User: Which surface of the target, the energy transducer TonB family protein from Pseudomonadota, does this nanobody cover?
Target: MGRYVGLLRPMIQQNLHVPAALRAMGLSGKATVEFEISPTGQLLWAKIIQPSPLSAVNRAALAAVKDGGFPPFLKKMPQRNTVFQIDVEVGAGSS
Starting nanobody: QVQLQESGGGLVQAGGSLRLSCAASGTISSNNVMGWYRQAPGKEREFVATIPDDGSPYYADSVKGRFTISRDNAKNTVYLQMNSLKPEDTAVYYCAVLLYGPGSKRYWGQGTQVTVSS

Predicted structure:
């Protein structure tokens, strides 16, 4: 279970499109997304359960999960639809 | 607790259509996902379609373009319009409600048989 979640987090972050408004303003935020995926990696639903105050963060976080191409479950995992919660960080790549 | 009652199943010719309904009663929080799952003989129950409270639908690849899920929040009812039915759609169809977020719970209906003849 934890190994699979470790695969999901970078995949969601790779899928993330930081909104131009957040980049321009140097803003960032975090939203918690709850979602369910099948053993073959198909998304069944996704919802924000802990929103950022910035609506652009919430929209980007949800889109990253919805657009995710999730891998099949690892062989040792129970092969049934499973609910996950992941914190998605959305932000400007400022330095 | 939530009770679910499915209706609308039956026998239909391939290429035909059916509309399933599922009414939910009892205590239902606003944070919910309603959906349809199916189980063919000798197979595991599989996802067909879901629709969260915001109305954004999700579909299994095998039914995309043929099935349409919708909901009426005032009636706590979810619908599945099934078009262009194929024999491989033959299964018992189960309604489900997931109350997501803290203290999440999942409830299942009794199922309704859909049989698609060739």
């Amino acid at each position: 279970m934890g190994r699979y979640v470790g695969l999901l987090r970078p995949m969601i972050q790779q899928n993330l499109h930081v909104p131009a408004a957040l980049r321009a303003m140097g803003l960032s935020g975090k939203a918690t997304v709850e979602f369910e995926i099948s053993p073959t990696g198909q998304l069944l639903w996704a919802k924000i359960i802990q929103p950022s105050p910035l609506s652009a963060v919430n929209r980007a976080a949800l889109a990253a999960v919805k657009d995710g191409g999730f891998p099949p479950f690892l062989k040792k995992m129970p092969q049934r639809n499973t609910v996950f919660q992941i914190d998605v960080e959305v932000g400007a790549g400022s330095s | 607790q939530v009770q679910l009652q499915e209706s609308g199943g039956g026998l239909v010719q391939a290429g035909g259509s059916l509309r399933l309904s599922c009414a939910a009663s009892g205590t239902i929080s606003s944070n919910n996902v309603m959906g349809w799952y199916r189980q063919a003989p000798g197979k595991e129950r599989e996802f067909v379609a879901t629709i969260p409270d915001d109305g954004s639908p999700y579909y299994a690849d095998s039914v995309k373009g043929r099935f349409t899920i919708s909901r009426d929040n005032a009636k706590n009812t979810v619908y599945l319009q099934m078009n262009s039915l194929k024999p491989e759609d033959t299964a018992v169809y189960y309604c489900a409600v997931l109350l997501y977020g803290p203290g999440s719970k999942r409830y299942w209906g009794q199922g309704t048989q859909v049989t698609v003849s060739s």

Advisor: It covers one face of a strand running from L44 to I49, with W45, K47 and I49 as main contacts. Beside it lie E34 and E36 on another strand, Q42 and L43 in a loop, and K66 on a helix. The patch is therefore greasy around W45, with positive and negative charges at its edges. On the nanobody, V33, L98 and Y100 press against W45, Y58 spans L43 to K66, and R106 pairs with E36. Residues are numbered sequentially along each chain. All of this, structures and binding outcomes alike, comes from a structure prediction model and not from laboratory measurement.

User: Start with the S56→E mutant. S56 is in CDR2 and hydrogen-bonds to the target's K66. Is the mutation predicted to be harmful or helpful to the complex?

Advisor: Harmful, by a large margin in the predictions, so the starting design remains the best so far. The model finds no dependable placement for the mutant, so E56 has no contacts to read. An acid facing K66 looks attractive on paper, and nothing here explains why it fails.

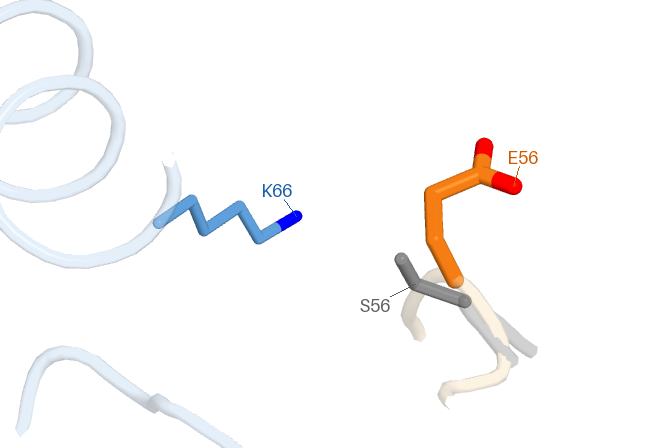
S56→E laid onto the earlier design's pose, with the old side chain in gray, the new one in orange and the target's K66 in blue. These views use one predicted model apiece and draw its polar contacts as dashes; the text follows the consensus of the predictions, so the two can differ.

User: Next, D54→E, S56→K and R106→I together. In CDR2, D54 forms a salt bridge with the target's K47 and S56 bonds to K66; in CDR3, R106 forms a salt bridge with E36. Is this mutant predicted to bind worse than the best design so far?

Advisor: Yes, far worse, and the best design so far is kept. Again the model settles on no trustworthy pose. A likely reason is charge: K56 would face the target's K66, and I106 cannot pair with E36. The three mutations came together, so none can be blamed alone.

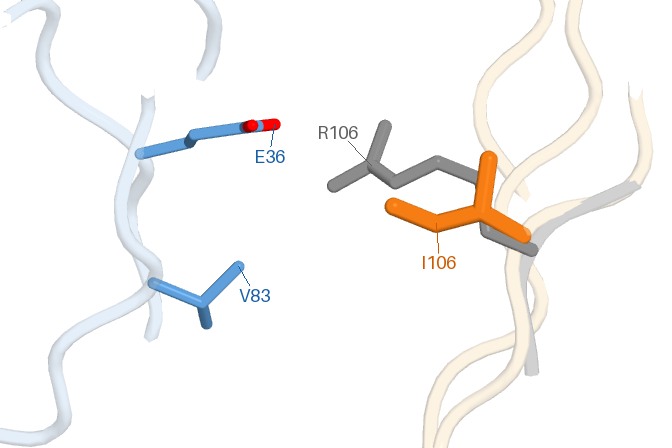
R106→I laid onto the earlier design's pose, near the target's E36 and V83.

User: Three in CDR2: T50→V, S56→R and Y59→F. The side chain of T50 bonds to the backbone of the target's L44, S56 bonds to K66, and Y59 uses its own backbone to bond to Q42. Briefly, what is the predicted effect on binding?

Advisor: It impairs binding severely, according to the model, and the mutant is dropped. No reliable interface remains to inspect. Valine lacks the hydroxyl that T50 uses, and R56 brings a positive charge towards K66; either may contribute, but the combination doesn't separate them.

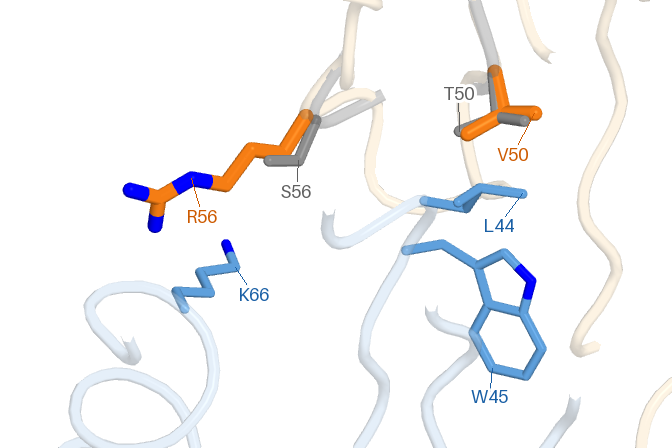
T50→V and S56→R laid onto the earlier design's pose, near the target's L44, W45 and K66.

User: Now D53→Y alone. D53, in CDR2, only grazes the target's K47. Would you classify predicted binding as increased, decreased or unchanged?

Advisor: Decreased, and strongly, in the model's ranking. The best design so far stays as it was. The predicted pose is lost, although D53 made little direct contact. Perhaps the loss of a negative charge near K47 matters, but that is an inference.

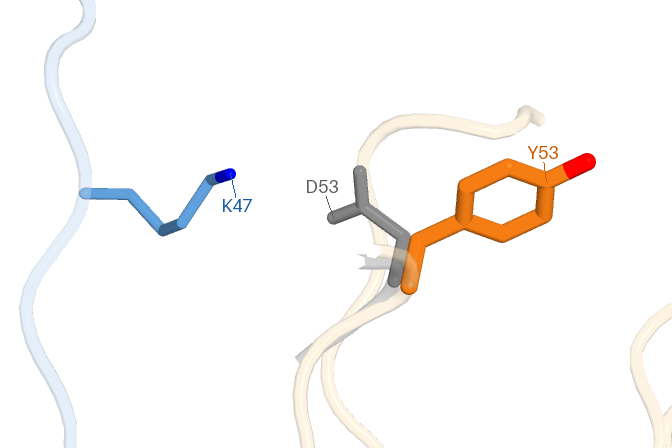
D53→Y laid onto the earlier design's pose, near the target's K47.

User: Take V33→E in CDR1 with G101→D and R106→S in CDR3. V33 rests on the target's W45, the backbone of G101 bonds to E34, and R106 pairs with E36. Does this compromise predicted recognition of the target?

Advisor: Yes, the model expects recognition to be badly compromised, and the mutant is not carried forward. It yields no firm pose. The likely problem is charge: D101 would add an acid near E34, while S106 gives up the arginine that pairs with E36. The separate contributions, including that of E33, remain unknown.

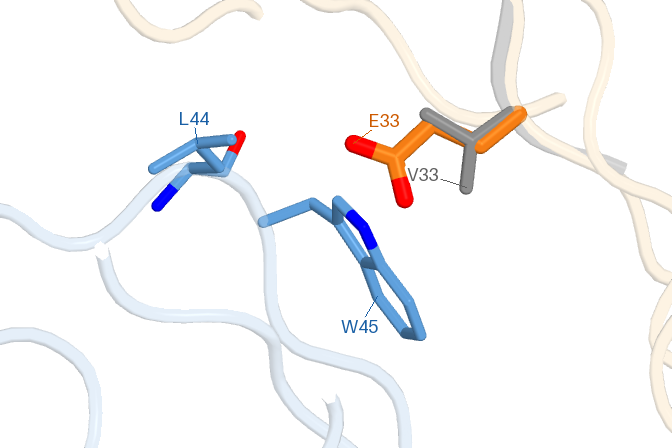
V33→E laid onto the earlier design's pose, near the target's L44 and W45.

User: What about T50→S alone? T50 is the CDR2 residue whose side chain bonds to the backbone of the target's L44. Is the change predicted to be harmful or helpful to the complex?

Advisor: Helpful: the mutant is predicted to bind better and becomes the best design so far. S50 keeps the same bond to L44's backbone, so the contacts don't account for the gain. Serine is smaller by one methyl group, which may ease the fit.

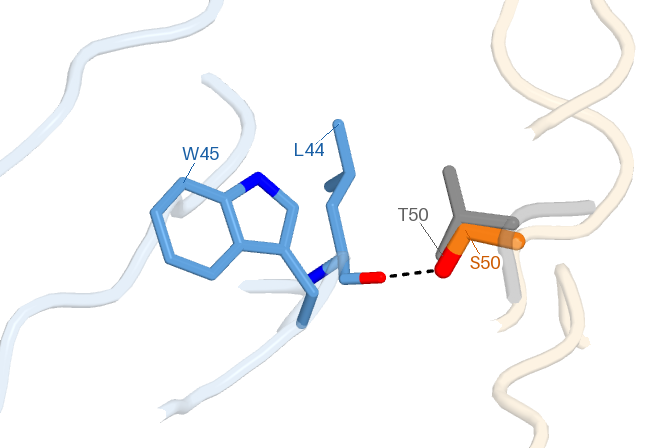
T50→S near the target's L44 and W45.

User: From that design, Y58→E and Y59→S in CDR2 join G101→S in CDR3. Y58 covers the target's L43, L44, W45 and K66 and bonds to A46's backbone; Y59 now only brushes Q42; G101's backbone bonds to E34. Is this mutant predicted to bind worse than the best design so far?

Advisor: Yes, much worse, so the S50 design is retained. The model can no longer place the nanobody with confidence. The simplest inference is that E58, smaller and charged, cannot replace the tyrosine ring over L43, L44 and W45, though the other two mutations may also contribute.

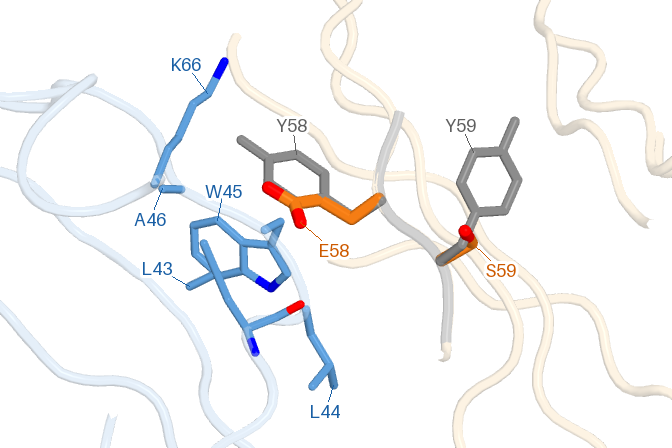
Y58→E and Y59→S laid onto the earlier design's pose, near the target's L43, L44, W45, A46 and K66.

User: Next, S50→T, P52→T and D53→S, all in CDR2. S50 bonds to the backbone of the target's L44, P52 lies against K47, and D53 now forms a salt bridge with K47. Briefly, what is the predicted effect on binding?

Advisor: A large predicted impairment, and the best design so far is unchanged. No usable contacts survive in the model. S53 cannot form the salt bridge to K47, which is a plausible cause. T50 was already present in the starting design, so it seems an unlikely culprit by itself, but the trio doesn't settle the matter.

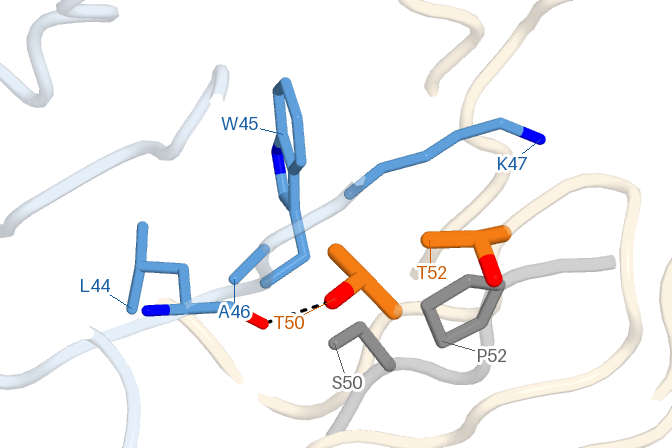
S50→T and P52→T near the target's L44, W45, A46 and K47.

User: Now S56→W alone, replacing the small CDR2 residue that bonds to the target's K66. Would you classify predicted binding as increased, decreased or unchanged?

Advisor: Increased, by the model's ranking, and this mutant becomes the best design so far. W56 lies against K66 in place of the hydrogen bond, while Y58 gives up its own contact with that lysine. A broad aromatic ring probably suits the lysine's long, positively charged side chain.

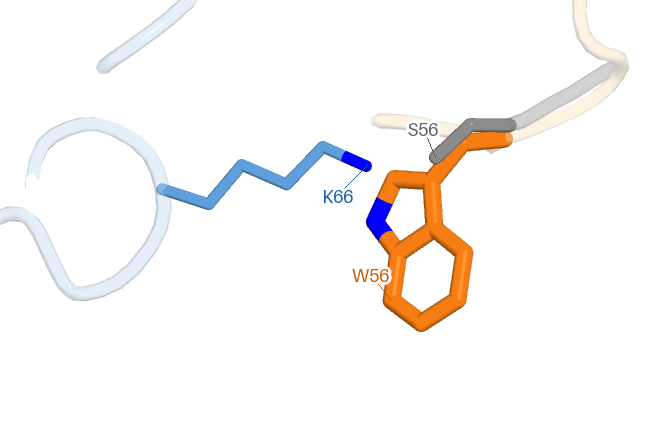
S56→W beside the target's K66.

User: From there, L98→I in CDR3. L98 sits against the target's W45. Does this compromise predicted recognition of the target?

Advisor: Yes, severely in the predictions, and L98 is kept. I98 still touches W45, and the one listed loss is D54's packing against K47. Those contacts don't explain so large a drop. Isoleucine is just as greasy but shaped differently, so shape may matter here.

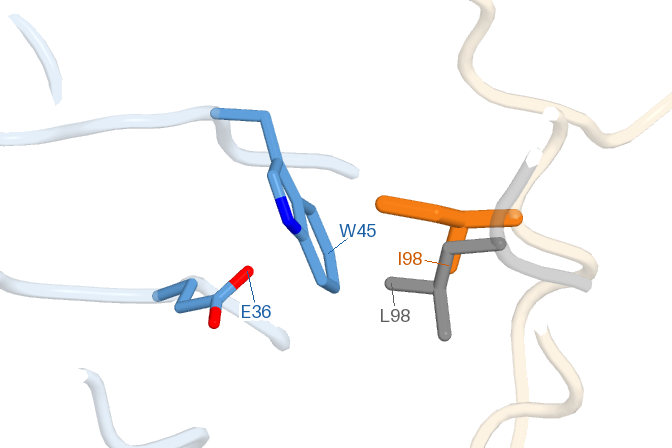
L98→I near the target's E36 and W45.

User: Consider V33→S in CDR1, S50→H in CDR2 and Y100→W in CDR3. V33 touches the target's W45, S50 bonds to L44's backbone, and Y100 covers W45, K47 and I49. Is the mutant predicted to be harmful or helpful to the complex?

Advisor: Harmful, and heavily so in the model, which leaves the best design so far in place. The binding pose becomes undefined. H50 and W100 are both bulkier than what they replace and may not fit, but S33 changed as well, so no one mutation can be held responsible.

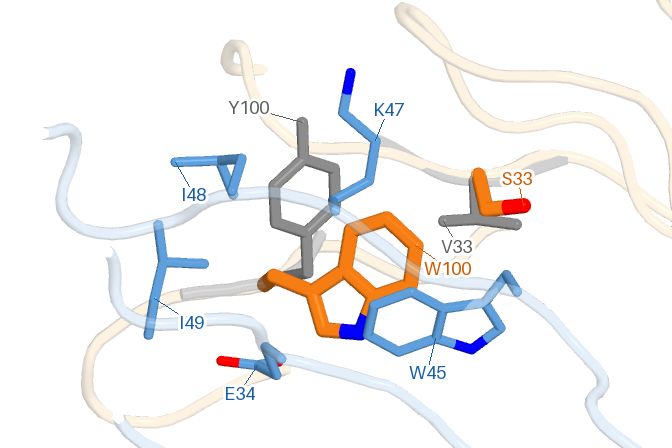
Y100→W and V33→S laid onto the earlier design's pose, near the target's E34, W45, K47, I48 and I49.

User: Next, P52→T and Y58→N in CDR2 with Y100→R in CDR3. P52 lies on the target's K47; Y58 covers L43, L44 and W45 and bonds to A46's backbone; Y100 covers W45, K47 and I49. Is this mutant predicted to bind worse than the best design so far?

Advisor: Yes, it is predicted to be worse, though not as drastically as some others, and it is set aside. T52 makes only slight contact, and N58 reaches just L43. R100 gains a salt bridge with E34 and still touches W45, but sits near the like-charged K47. W56 shifts from K66 to L62, and D54 loses its salt bridge with K47. The small N58 probably covers too little of the surface, though its share of the loss can't be isolated.

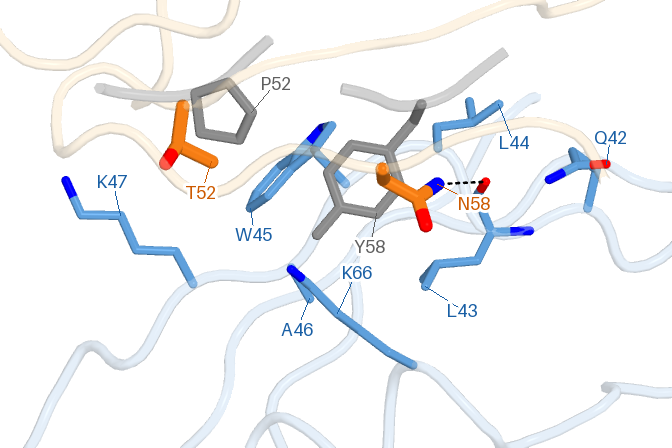
Y58→N and P52→T near the target's Q42, L43, L44, W45, A46, K47 and K66.

User: Now D53→E and W56→Y in CDR2 with Y100→D in CDR3. D53 pairs with the target's K47, W56 lies on K66, and Y100 covers W45, K47 and I49. Briefly, what is the predicted effect on binding?

Advisor: It improves predicted binding, and the mutant becomes the best design so far. D100 forms a salt bridge with K47, despite sitting close to the acidic E34, and Y56 keeps the contact with K66. E53 makes no steady contact. Elsewhere, N31 gains bonds to K47 and to I48's backbone and V33 reaches K47, while P52 and D54 let go of it. D100 may be taking over the pairing with K47, but the gain belongs to the set.

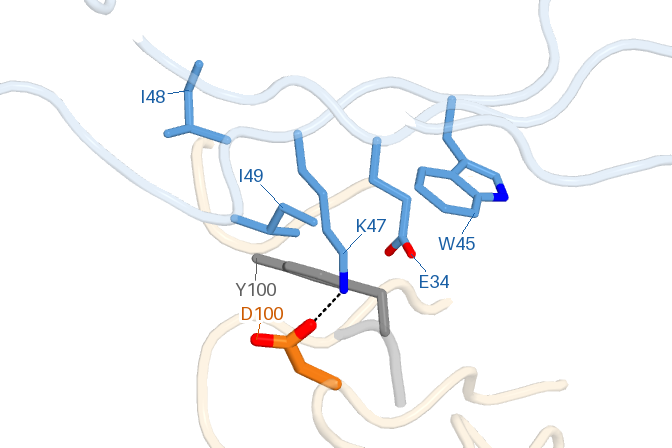
Y100→D near the target's E34, W45, K47, I48 and I49.

User: From this design, Y56→R alone. Y56 is the CDR2 residue resting on the target's K66. Would you classify predicted binding as increased, decreased or unchanged?

Advisor: Decreased, by a wide margin in the predictions, so Y56 stays. The model loses its defined pose. Arginine would set one positive charge beside another at K66, and the likely repulsion offers a simple explanation.

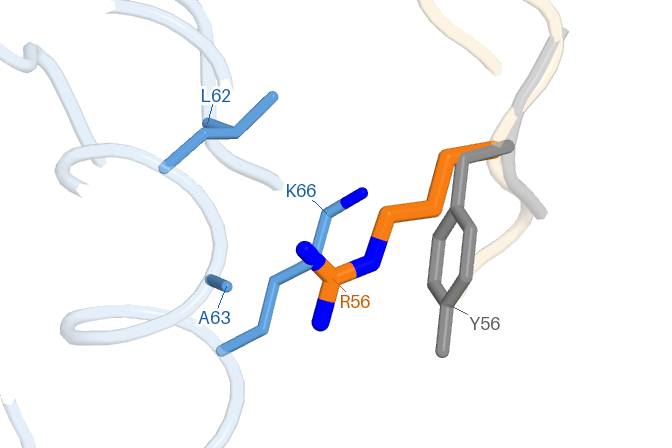
Y56→R laid onto the earlier design's pose, near the target's L62, A63 and K66.

User: Then Y59→L alone. Y59, at the end of CDR2, bonds to the target's Q42 through its backbone. Does this compromise predicted recognition of the target?

Advisor: No, predicted recognition is essentially unaffected. With no clear gain, the mutant is not carried forward. L59 keeps the bond to Q42, which makes sense because the backbone forms it and the side chain is not needed for it.

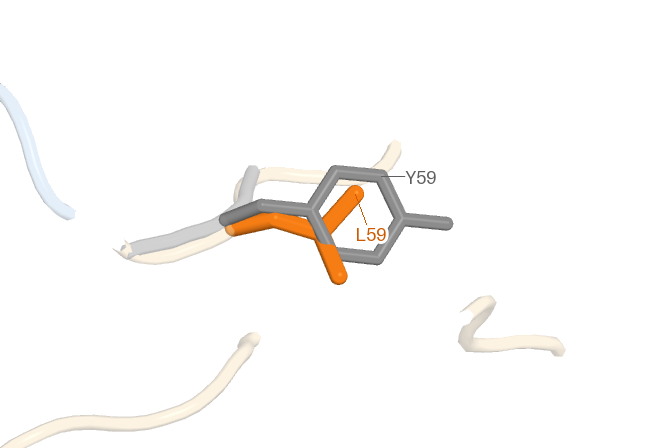
Y59→L, with no target residue close enough to be drawn.

User: Next, N31→S in CDR1, Y58→L in CDR2 and L98→V in CDR3. N31 bonds to the target's K47 and to I48's backbone; Y58 covers L43 to A46 and bonds to A46's backbone; L98 touches W45. Is this mutant predicted to be harmful or helpful to the complex?

Advisor: Harmful, with a large predicted loss, and the best design so far stands. No clear pose emerges. L58 is greasy but has no hydroxyl to bond to A46's backbone, which may be part of the cause. The changes at 31 and 98 can't be separated from it.

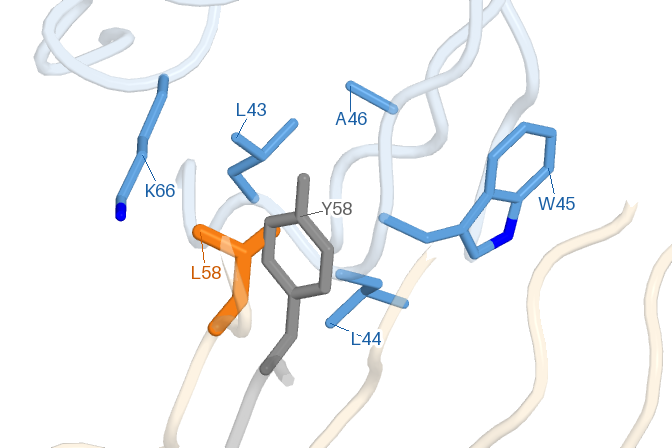
Y58→L near the target's L43, L44, W45, A46 and K66.

User: And V33→A in CDR1, Y56→W in CDR2 and D100→E in CDR3? V33 rests on the target's W45 and K47, Y56 on K66, and D100 pairs with K47 near E34. Is this mutant predicted to bind worse than the best design so far?

Advisor: Yes, far worse, and it is not adopted. The model again gives no dependable interface. A33 is smaller than valine and would cover less of W45 and K47, a possible weakness. W56 and E100 keep the general character of the residues they replace, yet neither can be cleared, since all three changed together.

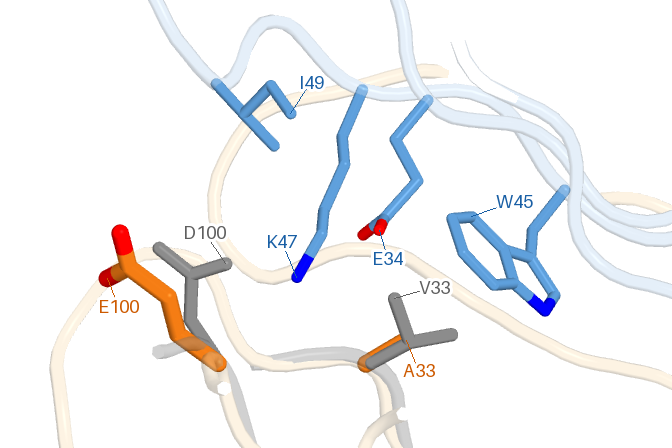
D100→E and V33→A laid onto the earlier design's pose, near the target's E34, W45, K47 and I49.

User: Which design comes out best overall?

Advisor: The one that gained E53, Y56 and D100 on top of S50. It is predicted to bind far better than the starting nanobody, with a confident modelled interface, though whether it really binds is unknown.
Best design: QVQLQESGGGLVQAGGSLRLSCAASGTISSNNVMGWYRQAPGKEREFVASIPEDGYPYYADSVKGRFTISRDNAKNTVYLQMNSLKPEDTAVYYCAVLLDGPGSKRYWGQGTQVTVSS

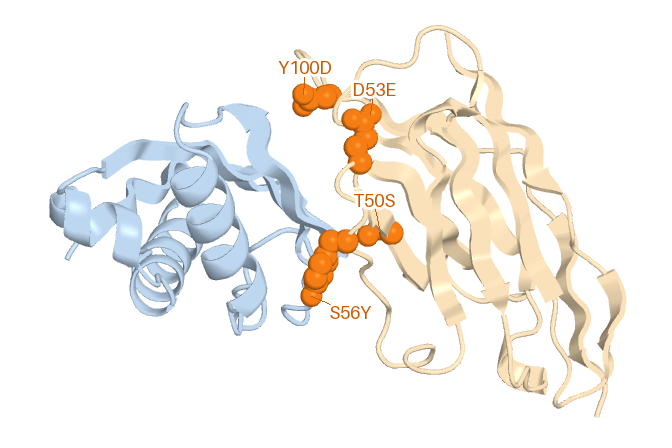
The whole complex, with the target in pale blue, the nanobody in pale orange and the side chains that differ from the start as orange spheres.

User: So what does this target want from a binder?

Advisor: The predictions favor an aromatic residue at 56 against the target's K66: W56 and Y56 both appear in improved designs, while E56 and R56 each fail alone. Position 50 favors a small side chain with a hydroxyl to bond L44's backbone, serine ahead of threonine. Position 98 favors leucine against W45, since even isoleucine is costly.

Other lessons are less certain because mutations came together. Y58 looks central, with its ring over L43, L44 and W45 and its bond to A46's backbone; every mutant that replaces it is predicted to be worse. V33 seems to suit W45, and R106 seems worth keeping opposite E36. K47 appears to welcome an acid nearby, and D100 provides one in the best design, but E100 occurs only in a failed combination. At 53, tyrosine fails alone, whereas glutamate is accepted within an improved set.

Position 59 is more forgiving: leucine alone changes little, because the backbone makes the bond to Q42. What to avoid, then, is a charge at 56, a change of shape at 98, and, more tentatively, the loss of the ring at 58 or of the arginine at 106.